Designing a minibinder against a bacterial DUF448 domain-containing protein

The binder covers a surface of strands and loops, bordered by helix, where exposed hydrophobic side chains lie among many charged ones. The target is a bacterial DUF448 domain-containing protein, and the binder is a 66-residue chain with three helices. All structures and outcomes here come from computer predictions, and none has been measured.

Target sequence: MPGSRIIERRCVVTREVGDRDALVRLVRDPEGRVFVDYNHRLPGRGAWVTPRRDCLELLERKPGMLQRPLRGKVDTAGLLERVRAANIRAVEDALTLAARSGVLVGGKDGVRAALSQQEAAALVLASDISPRRGEDLRGRAKDLPCFTLHLDTATLGHRLGKGPRAALAVRRSKISRRLLRELRRQELLR

Starting binder: MDKEELKEAKKLERELLKLLKKYSPDEFPYKSKKEIKKSAKKWAEWIMNDPELLKEYKKFLKKNKR

Each step alters the running best, initially the starting binder, and is compared with it.

1. What does L53I do in the binder's third helix? The calculation disfavors it. L53 only grazes the target's G44 and R45, and isoleucine keeps no consistent contact. So small a loss explains little, though branching near the backbone may suit the helix less well. L53 stays.

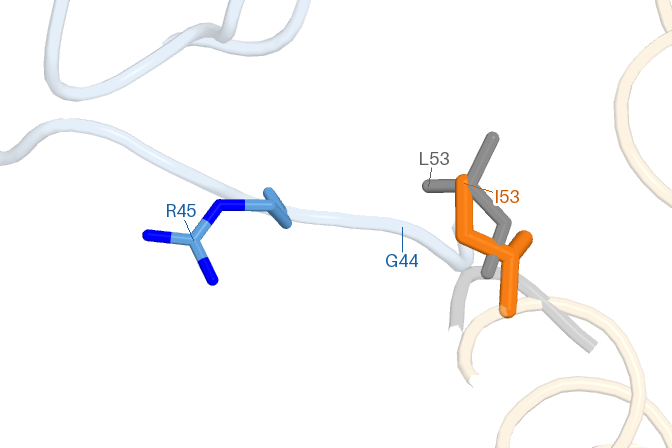
L53I beside target G44 and R45, with the old side chain gray, the new one orange and target residues blue. Throughout, dashed lines are the polar contacts of just the one model drawn; the text counts only contacts that most of the models share.

2. How does K42T fare in the second helix? It is disfavored and dropped. The binder's K42 forms a salt bridge with target E31, whereas threonine rests against target P30. A short, neutral side chain apparently cannot make up for the lost charge pair.

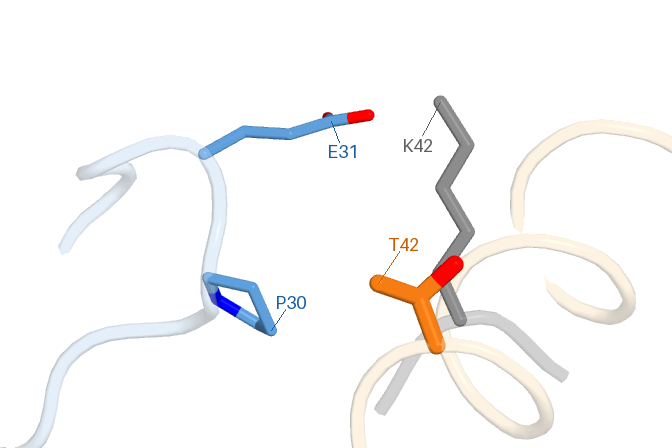
K42T with target P30 and E31.

3. What happens when L16E, S24T and E35D come together? The calculation disfavors the set, so none is kept. Beforehand, L16 in the first helix lies against target P43, S24 in the following loop hydrogen-bonds to target R89, and E35 in the second helix pairs with target R33. The variant cannot be placed reliably, leaving its contacts unknown. Charging a hydrophobic contact and shortening a salt-bridge partner could both hurt, but neither is tested alone.

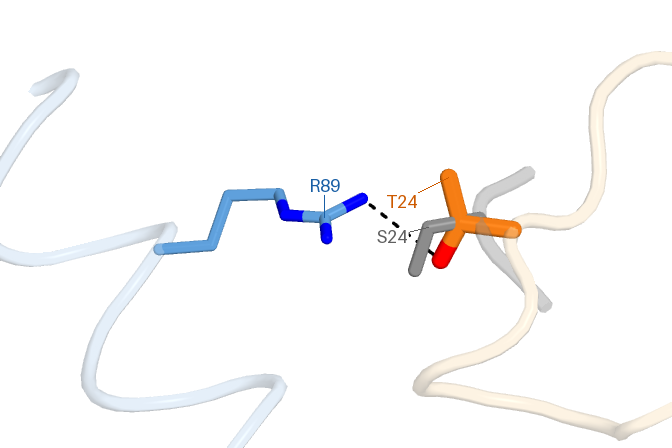
S24T with target R89.

4. What about L20R, F28H and W46V? This combination is strongly disfavored and discarded. The binder's L20, in the first helix, and F28, in the loop, both touch target F35, while W46 in the second helix covers target R28, D29 and P30. The model finds no trustworthy arrangement for the variant. Each change gives up hydrophobic surface, a plausible cost that cannot be assigned to any one of them.

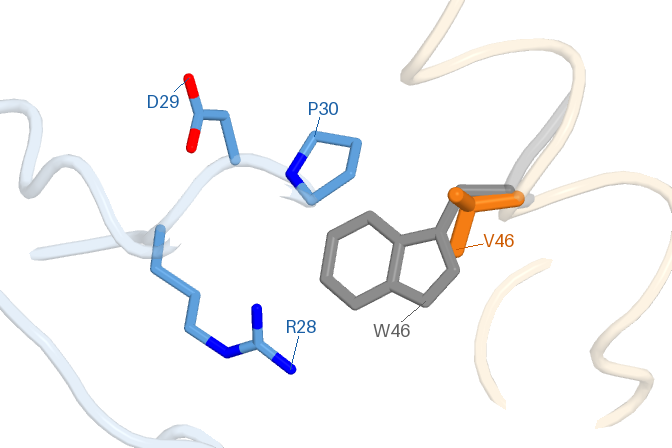
W46V with target R28, D29 and P30, the variant laid onto the earlier design's pose.

5. How do P29Y and Y30F in the loop fare alongside S39D in the second helix? The calculation strongly disfavors them as a group, and the running best stands. Originally, P29 sits against target R33 and F35, Y30 touches target F35 and hydrogen-bonds to target D29, and S39 just reaches target R33. The new binding geometry is uncertain. Removing proline may loosen the loop, and aspartate may be repelled by target D29, but these remain guesses.

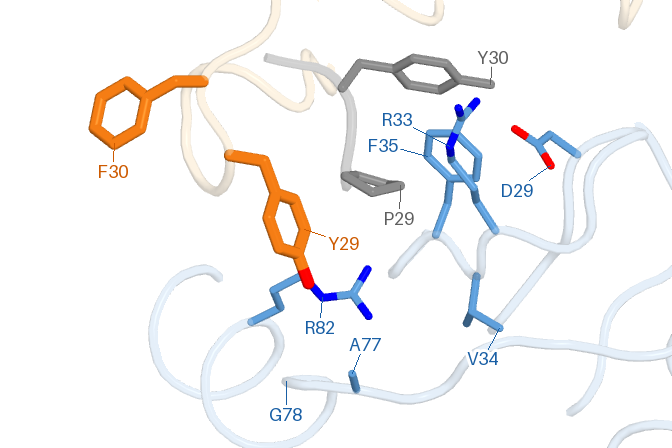
P29Y and Y30F with target D29, R33, V34, F35, A77, G78 and R82, the variant laid onto the earlier design's pose.

6. What follows from W46F alone? It is disfavored, and W46 stays. Tryptophan spreads over target R28, D29 and P30, but with phenylalanine the binder's placement becomes unreliable. Being aromatic seems insufficient here, and the broader ring system probably matters.

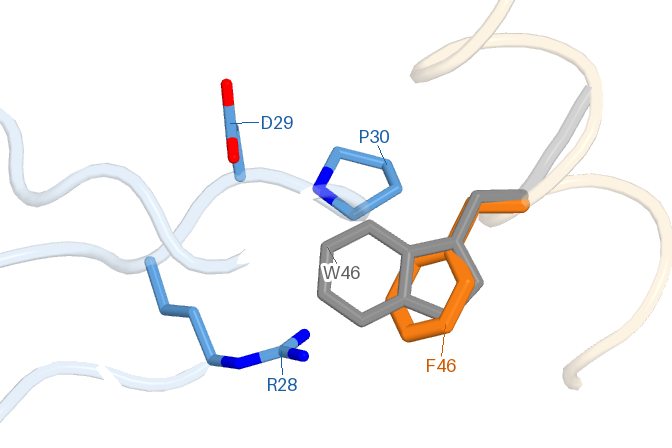
W46F with target R28, D29 and P30.

7. What does E27Y do in the loop? The calculation favors it, and it enters the running best. E27 touches only target A86. Tyrosine instead lies against target F35, V36, D37 and L42, hydrogen-bonds to target D37, and makes hydrogen bonds involving backbone with target V36 and R82. The binder's F28 also gains contact with target R33. A ring with a polar tip plausibly suits this mixed hydrophobic and polar patch.

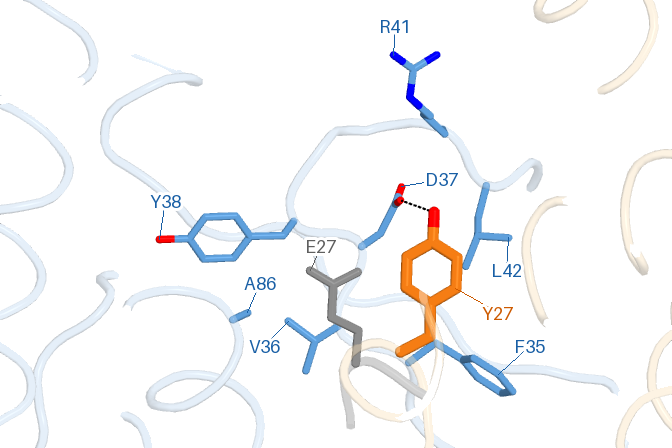
E27Y with target F35, V36, D37, Y38, R41, L42 and A86.

8. How do the loop changes D26E and F28L fare with K63E in the third helix? Together they are disfavored and left behind. D26 touches target A86 and forms a salt bridge with target R89, while E26 merely brushes target R82 and R89. L28 keeps phenylalanine's contact with target F35 but loses target R33. E63 gains a salt bridge with target R9, where lysine had no lasting contact, and the binder's L53 settles against target R45. The loop's losses may outweigh those gains.

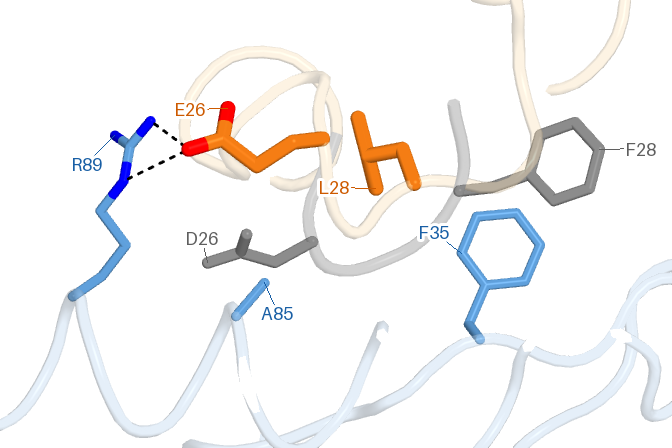
D26E and F28L with target F35, A85 and R89, the old binder laid onto the new pose.

9. What is the effect of S39V in the second helix? The calculation strongly disfavors it, so serine remains. Both side chains only skim target D29 and R33, with valine also skimming target P30. Elsewhere, the binder's F28 loses target R33 and its E56 loses a salt bridge with target R45, while its Y27, P29 and Y30 gain contacts. These mixed shifts do not clearly explain so large a setback.

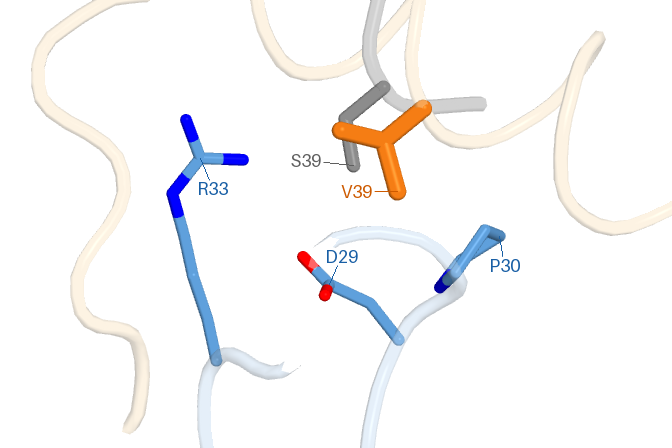
S39V with target D29, P30 and R33.

10. What does E56Q do in the third helix? It is disfavored and not adopted. E56 forms a salt bridge with target R45, which neutral glutamine hardly reaches. The binder's E52 also loses its pairing with target R71. Since the two side chains are similar in size, the missing charge is the likely cause.

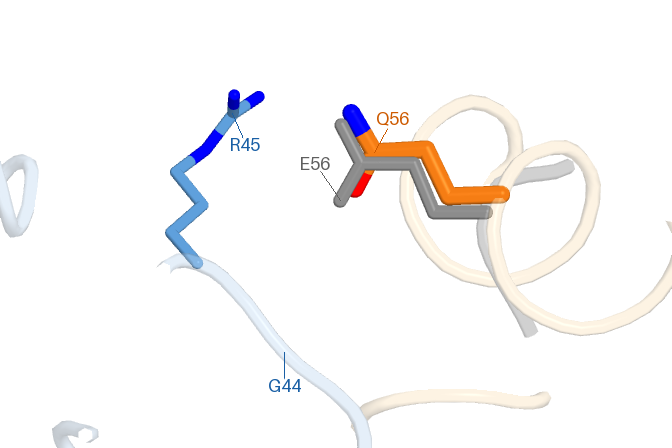
E56Q with target G44 and R45.

11. How does Y30F fare by itself? The calculation favors it, and it joins Y27 in the running best. Either ring rests on target F35, and Y30 lacks its original hydrogen bond to target D29 in this design, so the hydroxyl may be expendable. The binder's Y23 and Y27 now reach target N39, Y27 with a hydrogen bond, suggesting that the loop settles differently. Rejection of the group in step 5 was therefore a poor guide to this single change.

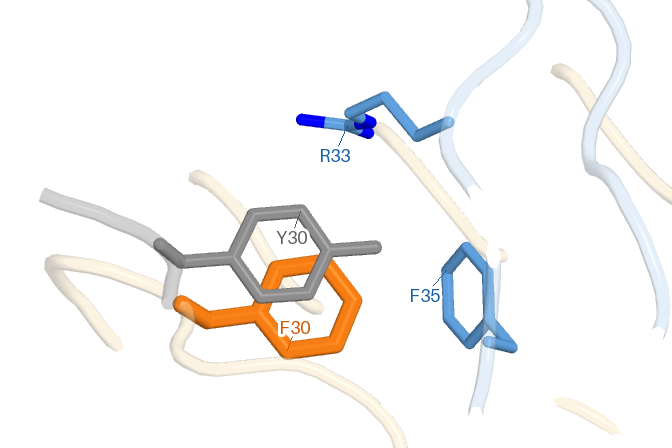
Y30F with target R33 and F35.

12. What happens with Y27E in the loop plus F60I and K63E in the third helix? The set is favored by the calculation and becomes the running best. The binder shifts on the target. Position 27, glutamate again, gives up tyrosine's contacts around target V36, D37 and N39 to lie against target A85 and A86 and pair with target R89. The binder's Y23 leaves target N39 and R41 for target F35 and V36, partly filling the vacated patch, and its D26 loses target A86. F60 had touched target R41 and P43, whereas I60 meets target R25 and W48. K63 had sat near the like-charged target R9, whereas E63 forms salt bridges with target R9 and R20 and touches target I7. That charge match is chemically sensible, but no change can be credited alone.

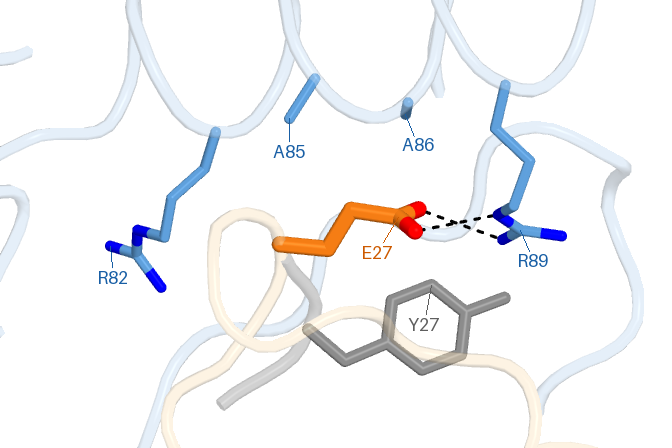
Y27E with target R82, A85, A86 and R89, the old binder laid onto the new pose.

13. What does S39V do in this background? The calculation has no clear preference, and S39 is retained. Serine now hydrogen-bonds to target R33, which valine only grazes, and the binder's K42 loses its packing against target E31. These losses appear to cost little. The contrast with step 9 suggests that tolerance for valine depends on the rest of the design.

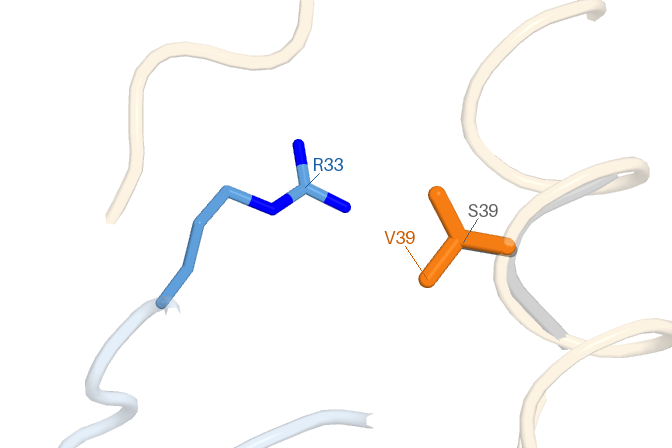
S39V with target R33.

14. How does L19I fare in the first helix? It is neither favored nor disfavored, so L19 stays. Both side chains nestle against target R41 and L42, although the binder's Y23 loses its packing with target V36. This site seems to accept either hydrophobic shape.

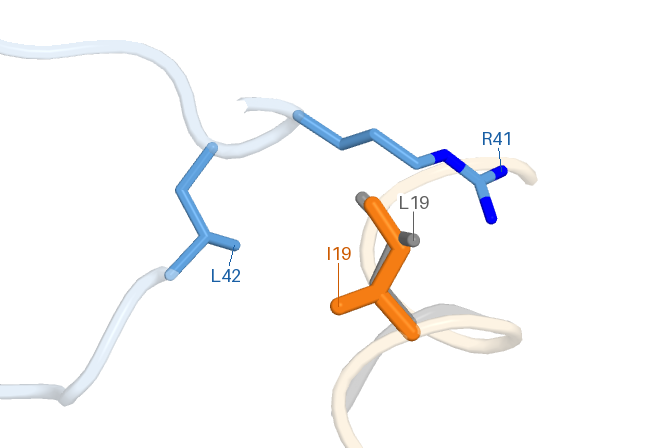
L19I with target R41 and L42.

15. What comes of P29G in the loop, K38R in the second helix and E56Q in the third? The calculation strongly disfavors the trio, which is dropped. None of the original residues holds a persistent target contact here, and among the replacements only Q56 brushes the target, at G44. The binder's E27 slips from target A85 and A86 toward target R82, and its Y23 loses packing with target V36. Its F28 and F30 gain contacts with target R82 and R33, respectively. Glycine may make the loop too flexible, but its effect is not isolated.

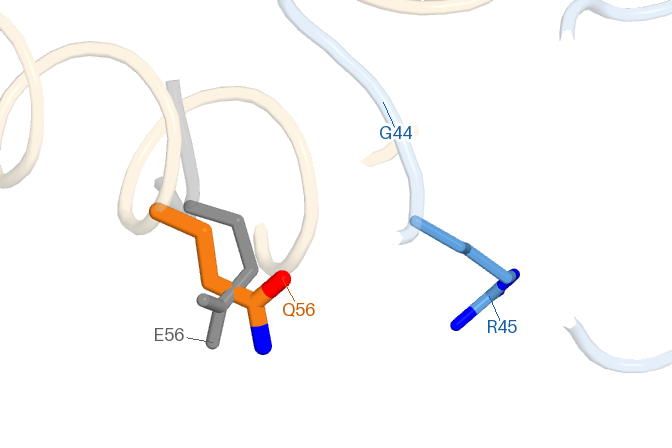
E56Q with target G44 and R45.

The best design overall comes from step 12. It differs from the start by Y30F, F60I and K63E, with position 27 back at glutamate. The calculation strongly favors it over the starting binder and models its interface with confidence.

Final binder: MDKEELKEAKKLERELLKLLKKYSPDEFPFKSKKEIKKSAKKWAEWIMNDPELLKEYKKILKENKR

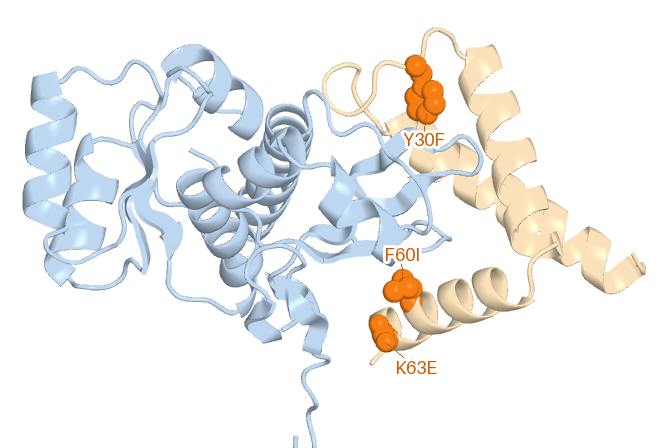
The final complex, with the target pale blue, the binder pale orange and side chains that differ from the start as orange spheres.

For this target, the predictions favor a hydrophobic center. Binder L20, Y23, F28, F30 and W43 gather around target F35, while binder L16, L19, W43, I47 and Y57 cover target L42 and P43. Binder position 46 prefers tryptophan to phenylalanine over target D29 and P30, position 30 prefers phenylalanine to tyrosine, and position 19 accepts leucine or isoleucine. The favored design also sets binder I60 against target R25 and W48.

Around that center, the predictions favor complementary charges: binder K42 facing target E31, E35 facing target R33, and E63 facing target R9 and R20. Binder position 27 can take tyrosine at the target's V36 and D37 or glutamate at its R89, depending on the rest of the design. The modelled outcomes argue against shrinking binder W46, making L53I, or removing the charge from K42 or E56 where they form salt bridges. They also suggest caution with valine at binder position 39 and with replacing binder P29, which is changed only within strongly disfavored combinations.